# Shaping a minibinder against a Tc1-like transposase domain

The target is a bacterial protein containing a Tc1-like transposase DDE domain. The site of interest spans a few strands and their flanking helices, a surface where aromatic and aliphatic side chains lie among polar and charged ones.

Target sequence: MELWAMDEHRVGLKPMVRRLWVPWWETPIAKVQWRYEWVWVWGFVHPASGQTYWWLLPRVNIQLFNQVLADFAQHFSLGQNKHVILTVDQAGWHTGQDIVLPEGLHLEFLPPYSPELQPAERLWSILDEPIANRTFENIFELEQLLCNRCCVLLKQPELIRGLTHFHWWQDAKA

Starting minibinder, 66 residues: QPLLRNLSAAQFLAAVKELFRRRGYEEAWYFVREWLLANPDDPEYVREFLLYYQRINFALAEEAQQ

The two are predicted to dock like this:
Amino acid sequence: MELWAMDEHRVGLKPMVRRLWVPWWETPIAKVQWRYEWVWVWGFVHPASGQTYWWLLPRVNIQLFNQVLADFAQHFSLGQNKHVILTVDQAGWHTGQDIVLPEGLHLEFLPPYSPELQPAERLWSILDEPIANRTFENIFELEQLLCNRCCVLLKQPELIRGLTHFHWWQDAKA
Amino acid sequence: QPLLRNLSAAQFLAAVKELFRRRGYEEAWYFVREWLLANPDDPEYVREFLLYYQRINFALAEEAQQ
Repeated sequence: MELWAMDEHRVGLKPMVRRLWVPWWETPIAKVQWRYEWVWVWGFVHPASGQTYWWLLPRVNIQLFNQVLADFAQHFSLGQNKHVILTVDQAGWHTGQDIVLPEGLHLEFLPPYSPELQPAERLWSILDEPIANRTFENIFELEQLLCNRCCVLLKQPELIRGLTHFHWWQDAKA
Repeated sequence: QPLLRNLSAAQFLAAVKELFRRRGYEEAWYFVREWLLANPDDPEYVREFLLYYQRINFALAEEAQQ
């Protein structure tokens, strides 16, 4: 039984001014709407090996969490003969009653306000390294750089192991 | 963008698939992203749009390496 960690990391752009169109027969004033745009990076890590798994999404909620967990379980062939314990924080979309756990996947919750106990927190500084102190023209450009960075980190399990493998973090015997 | 709000999820997904086949990956990416922001509560189509979101990002990463 493998012990994994997972967390979500938000990377944002400056607010964008958005003009709302109205039909020509209404008041002809442009409506201005401020909108933040974000990339949510979902990072899974197996600290004992340095293996990672990534999703980049425009938001977080229970429905997307259920789909991401189902995808994770399918990708790693979880089921009766292969089990993962996934350690997460107590965010509302990790703890809601509508959460559907795939066979072989189990959640364990960190205490509140305990980022130092979360191996996935160690991923964010090296994920953000190529985008630190940069500006981007649009959200597409930002997400593409993050996607490329995730691909690079996938190929560096020894680096990830060194960053995330706390000596007390041990895979469980079934 | 306003015209796309009148399409069913199936029609919207078909448009995304056609853009993907034509290698219009950036356009397809924006279509899927806007759908996910607006319609994440439709479980029949959320999985399909998520899979295409990942396929588009993967295809774009492959093109960047060439």

All structures and binding effects described here come from computation, not from measurement.

At the outset, binder helix 3 lays E26, W29 and Y30 against target F140, and R33, L36 and L37 against target P58. Binder helix 4 reaches target W55, L57 and L64 through L50, and hydrogen-bonds to target E143 through Y53 and N57. Each mutant is compared with the parent, meaning the best design so far.

## E26A+R33S

This pair of swaps in helix 3 is predicted to be strongly deleterious. In the parent, binder E26 rests on target F140, while binder R33 hydrogen-bonds to the backbone of target W38 and lies along P58 and I139. Shorter side chains may fail to reach these partners, but the mutant cannot be placed reliably on the target, and it is discarded.

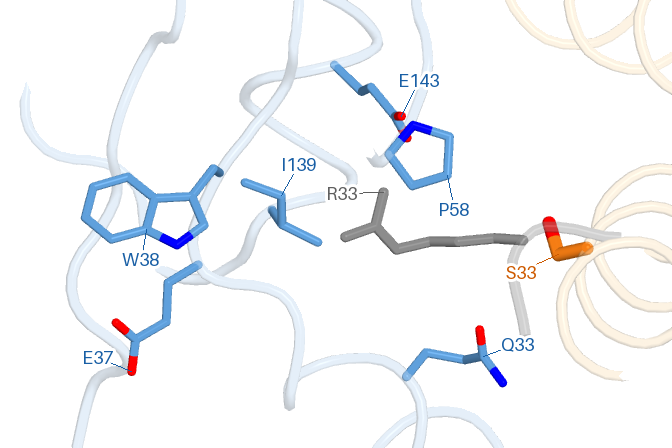
R33S near target W38, P58 and I139, with the old side chain in gray, the new one in orange and target residues in blue. Here and below, any dashes link polar atoms that lie close in one sampled model; only those that persist from model to model count as bonds in the text.

## E26Q+L37A

Combining E26Q with L37A is computed to be highly unfavorable. Binder L37 normally covers target P58 and makes a backbone hydrogen bond to target R59. Alanine offers proline much less nonpolar surface, and glutamine removes a charge beside target F140. With no trustworthy model of the complex, neither swap can be singled out.

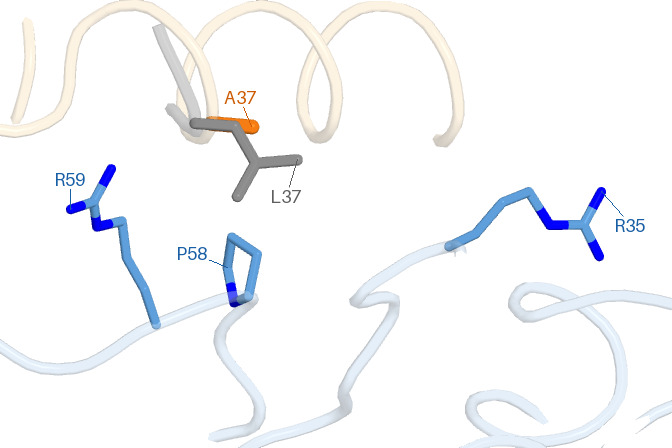
L37A beside target R35, P58 and R59.

## L37F

On its own, L37F is predicted to be deleterious. The binding arrangement becomes uncertain, so the new contacts are unknown. Since phenylalanine is also hydrophobic, the likely difficulty is shape: a rigid ring may fit against target P58 less well than branched leucine.

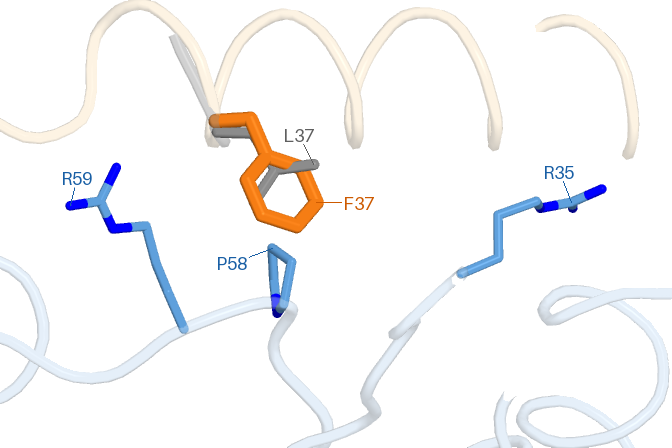
L37F with target R35, P58 and R59.

## E26Y+R33F

Two aromatic swaps in helix 3 are computed to be very unfavorable, and no dependable complex emerges. Tyrosine could in principle stack on target F140, but phenylalanine has no side-chain donor to replace the hydrogen bond from binder R33 to target W38. That loss is a plausible contributor.

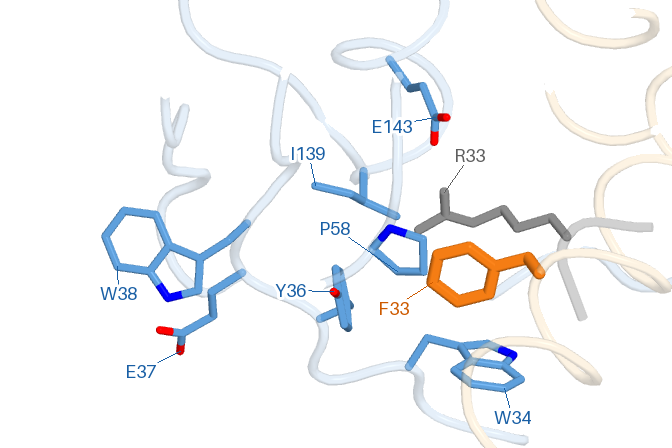
R33F among target W38, P58, I139 and E143.

## W29R+Q54V

The prediction for W29R+Q54V is strongly deleterious. In the parent, binder W29 on helix 3 spreads across target I139, F140 and E143, and binder Q54 on helix 4 touches target W55. Arginine might pair with that glutamate, yet it would give up the broad indole face. The mutant's placement is too uncertain to check this, and the starting design remains the parent.

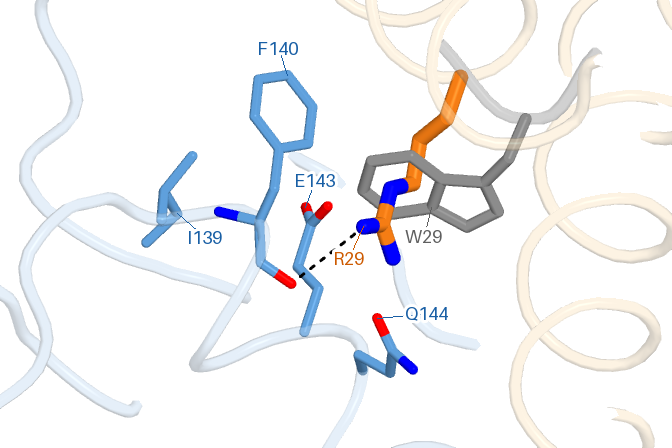
W29R facing target I139, F140, E143 and Q144.

## Q54R

The single swap Q54R is predicted to be beneficial. Arginine keeps the contact with target W55 and adds hydrogen bonds to target Y53 and the backbone of target W54. Its long stem seems well suited to lying against the indole while its tip reaches acceptors along the strand. This mutant becomes the parent.

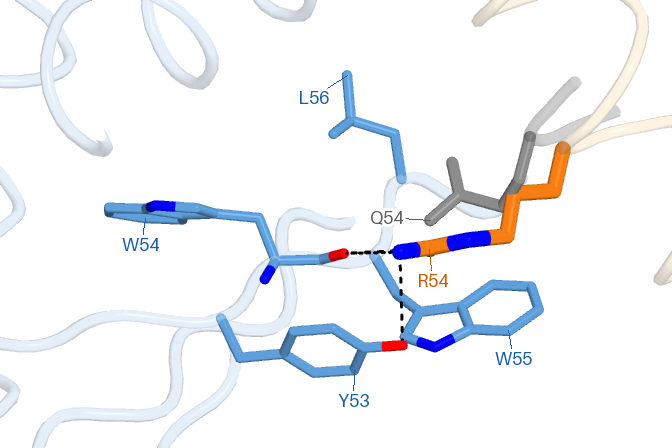
Q54R alongside target Y53, W54 and W55.

## L7A+R33M

Together, L7A and R33M are computed to be highly unfavorable. Methionine preserves the packing on target P58 and I139 and removes a positive charge near target R35, but the hydrogen bond to the target W38 backbone disappears. Binder L50 also loses target L57, and binder N57 its bond to target Q144. Packing alone may be insufficient at position 33, although L7A, in a loop with no lasting target contact, could also disturb the binder's fold.

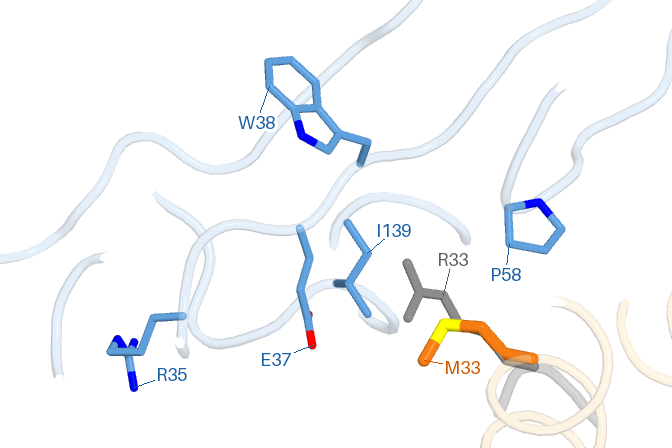
R33M near target R35, W38, P58 and I139.

## E27A+R33H

This double mutant is predicted to be strongly deleterious, and it has no well-defined position on the target. Binder E27 makes no steady contact in the parent, so suspicion falls on histidine, which is probably too short to reach the target W38 backbone as arginine does. A contribution from E27A cannot be excluded.

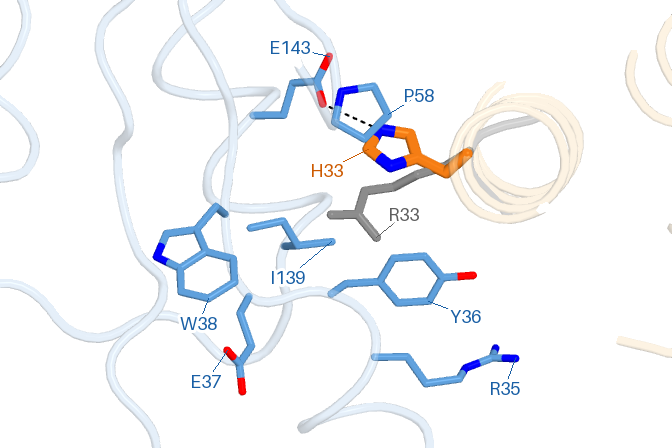
R33H with target R35, W38, P58 and I139.

## E27K

Reversing the charge at binder position 27, in helix 3, is computed to be unfavorable. Neither glutamate nor lysine holds a steady contact with the target, so the contacts do not explain the result. The parent keeps E27.

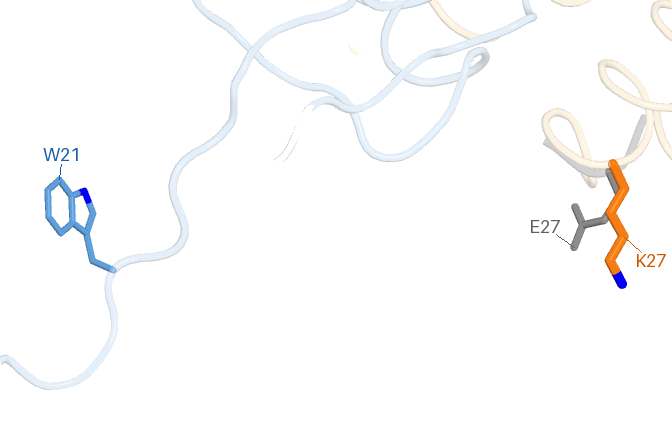
E27K and target W21.

## Y53R

In binder helix 4, Y53R is predicted to be deleterious. The tyrosine lies over target L56, L57 and P58 and hydrogen-bonds to target E143. Arginine forms a salt bridge with that glutamate and bonds to the target L56 backbone, but no longer covers P58. Elsewhere, binder R54 gains a salt bridge to target D71 while binder E34 loses its own to target R35. The new polar links apparently do not make up for the ring's fit.

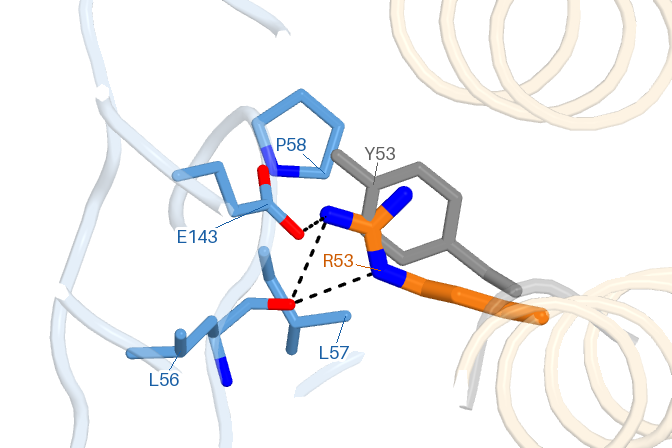
Binder Y53R against target L56, L57, P58 and E143.

## L3I

The conservative swap L3I, in helix 1, is predicted to be neutral. Leucine has no persistent target contact and isoleucine only grazes target W25, presumably too lightly to matter. The swap is not retained.

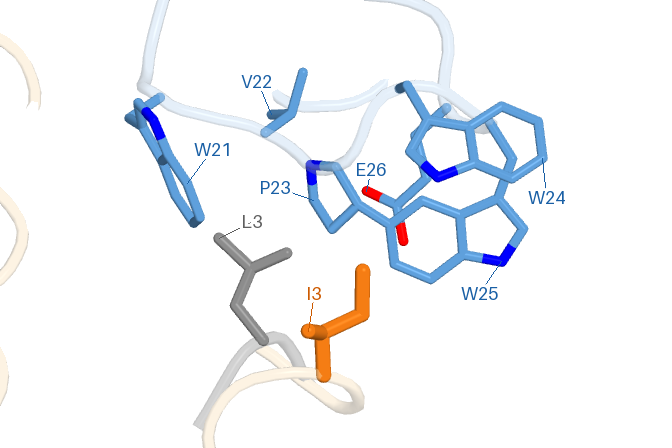
L3I near the target segment from W21 to E26.

## V46L

Lengthening binder V46 to leucine is computed to be favorable. From helix 4, valine reaches only target Q63, whereas leucine also meets L64 and Q67, probably filling more of the space along that target helix. Binder A61 gains contact with target N148, while binder R47 leaves target Q67 and binder R54 loses its bond to target Y53. V46L joins Q54R in the parent.

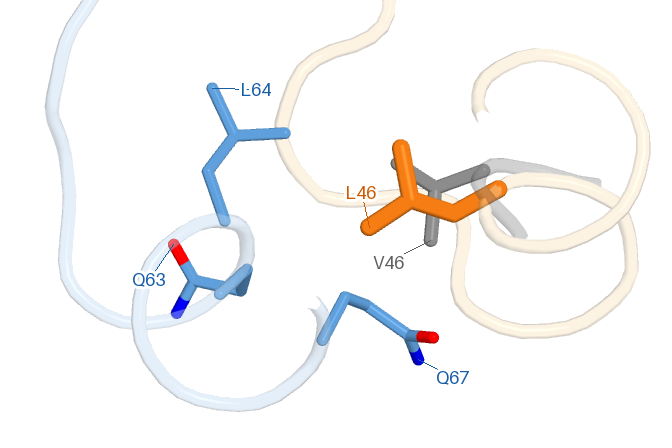
V46L against target Q63, L64 and Q67.

## Y53V+A61D

These helix 4 swaps are predicted to be severely deleterious. Valine touches target W55 but gives up the tyrosine's contacts with target L57, P58 and E143. Aspartate abandons the alanine's packing on target C147 and N148, and binder N57 loses its hydrogen bonds to target E143 and Q144. Despite new polar contacts from binder W29 and R54, this stretch of helix appears to loosen, and either swap could be responsible.

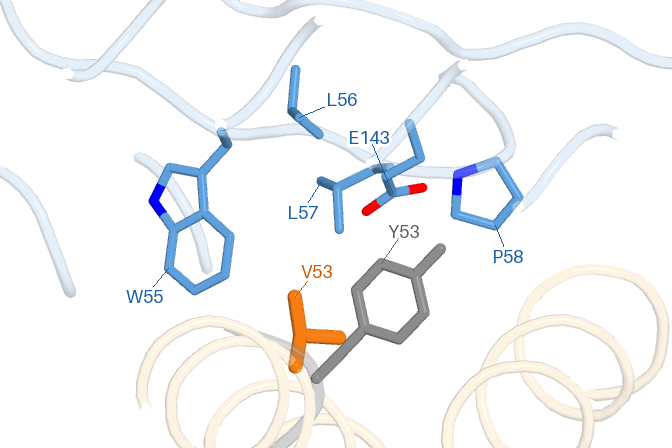
Binder Y53V with target W55, L57, P58 and E143.

## L50F+Y53F

Phenylalanine at both binder positions is computed to be highly unfavorable. F50 reaches target L57, V68 and D71 but leaves target L64, as does binder L46. F53, lacking the hydroxyl, loses the bond to target E143 and retains only target L57. The missing hydroxyl may be costly, or the bulk at position 50 may displace the helix; this mutant cannot distinguish the two.

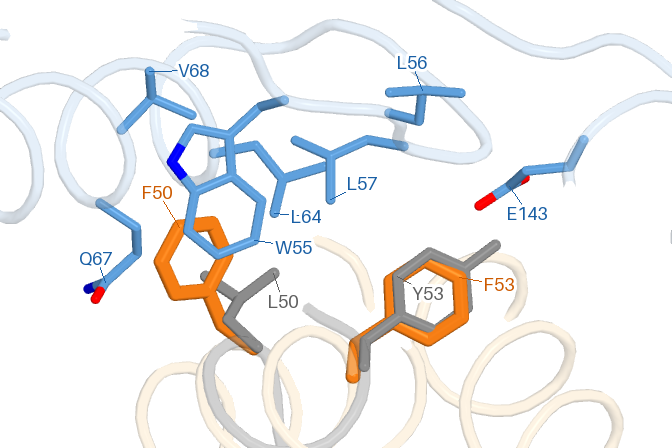
Binder L50F+Y53F among target W55, L57, L64, V68 and E143.

## L3F

An aromatic swap in helix 1, L3F, is predicted to be neutral. Neither side chain engages the target steadily, which agrees with the indifference to isoleucine here. The parent keeps its leucine.

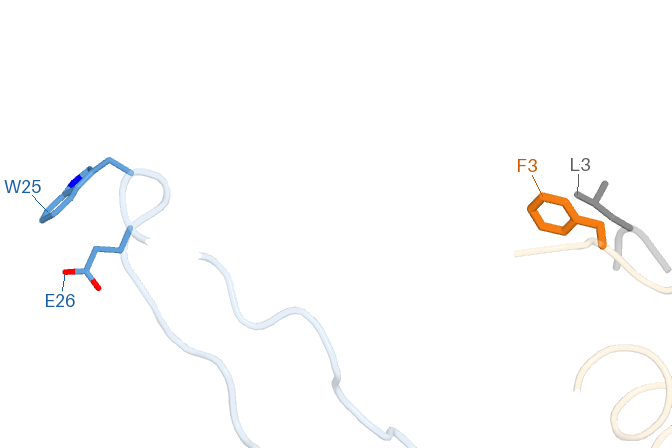
L3F near target W25 and E26.

## P40S+L50M

The pair P40S+L50M is predicted to be beneficial. In the loop between binder helices 3 and 4, proline merely leans on target R59, whereas serine hydrogen-bonds to target R59 and N61 and touches L64. Methionine keeps the leucine's contacts with target W55, L64 and Q67 and adds L57, perhaps because its flexible chain adapts to the groove. Either swap may supply the gain, and both are carried forward.

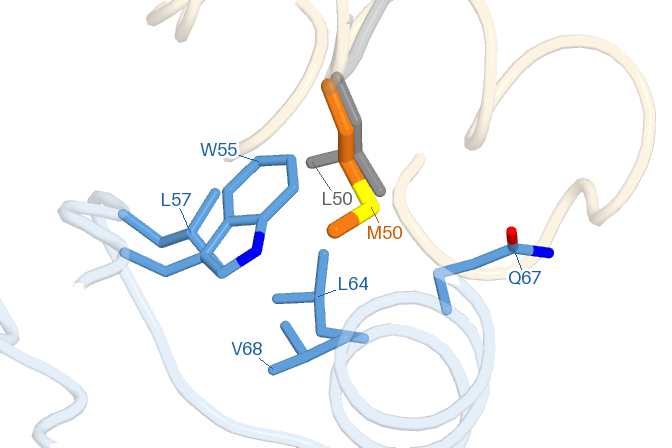
L50M among target W55, L57, L64 and Q67.

## E26K+A61V

E26K together with A61V is computed to be favorable. Lysine rests on target F140 as glutamate did, suggesting that this contact needs no negative charge. Valine settles against target C147 and N148, which alanine only brushes in the parent. Binder D41 also gains a salt bridge to target R59, though binder R54 loses its bond to the target W54 backbone. Fuller packing is a plausible cause, but the swaps are not tested separately. Both enter the parent.

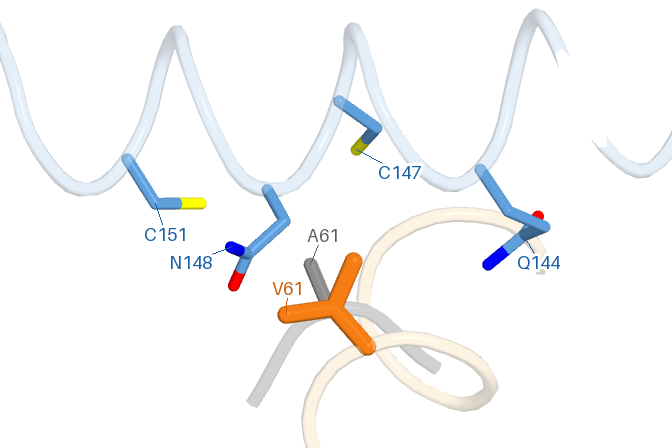
A61V facing target Q144, C147, N148 and C151.

## R5E

The charge reversal R5E is predicted to be neutral. This helix 1 position has no stable target contact with either side chain, and the parent is unchanged.

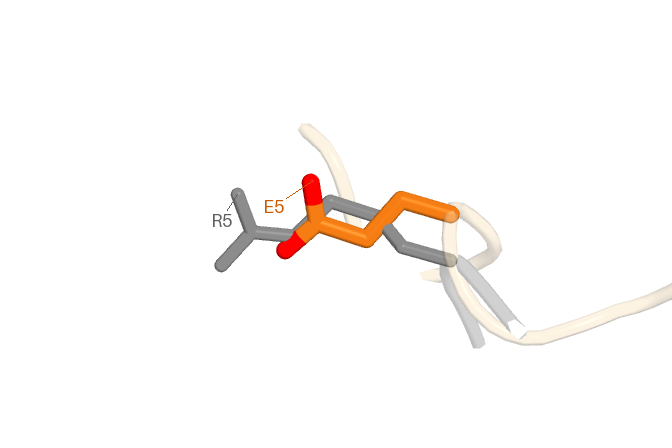
R5E, with no target residue close enough to be drawn.

## Q54R+V46L+P40S+L50M+E26K+A61V

The best design overall carries these six swaps. It is computed to be far more favorable than the starting design, and its interface is modelled with confidence.

Final sequence: QPLLRNLSAAQFLAAVKELFRRRGYKEAWYFVREWLLANSDDPEYLREFMLYYRRINFALVEEAQQ

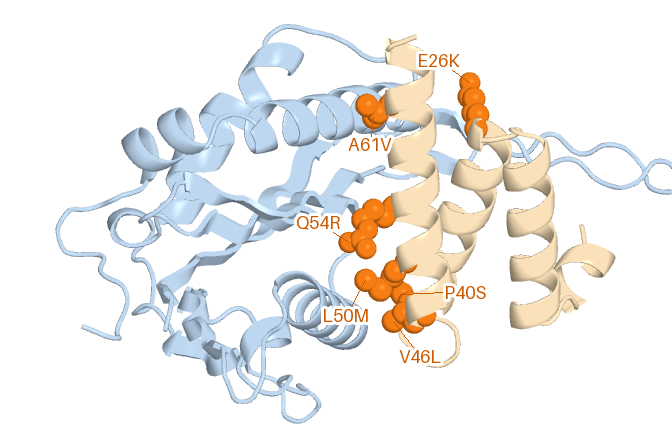
The whole final complex, with the target in pale blue, the binder in pale orange and side chains that differ from the start as orange spheres.

## What the target wants from a binder

On binder helix 3, the predictions favor aromatic W29 and Y30 against target F140, leucines 36 and 37 over target P58, and R33 as a long donor to the target W38 backbone. Every mutant lacking R33 is predicted to fare much worse, although each also carries a second swap.

On binder helix 4, they favor tyrosine at 53, which both covers target L57 and P58 and bonds to target E143, as binder N57 also does. Nonaromatic hydrophobic side chains suit the nearby surfaces: leucine at 46 against target L64, methionine at 50 between target W55 and L64, and valine at 61 beside target C147. Polar groups complete the interface, with binder R54 reaching target Y53 and D71, and binder S40 and D41 engaging target R59 and N61. Support for binder K26, S40, M50 and V61 comes only from paired swaps.

The predictions argue against replacing binder Y53 or R33, against phenylalanine at 37 and against lysine at 27. Less certainly, they disfavor alanine at 37, arginine at 29, phenylalanine at 50 and aspartate at 61. The swaps tried in helix 1 offer no computed benefit. Overall, the predictions favor side chains that keep their existing target partners while reaching adjacent ones.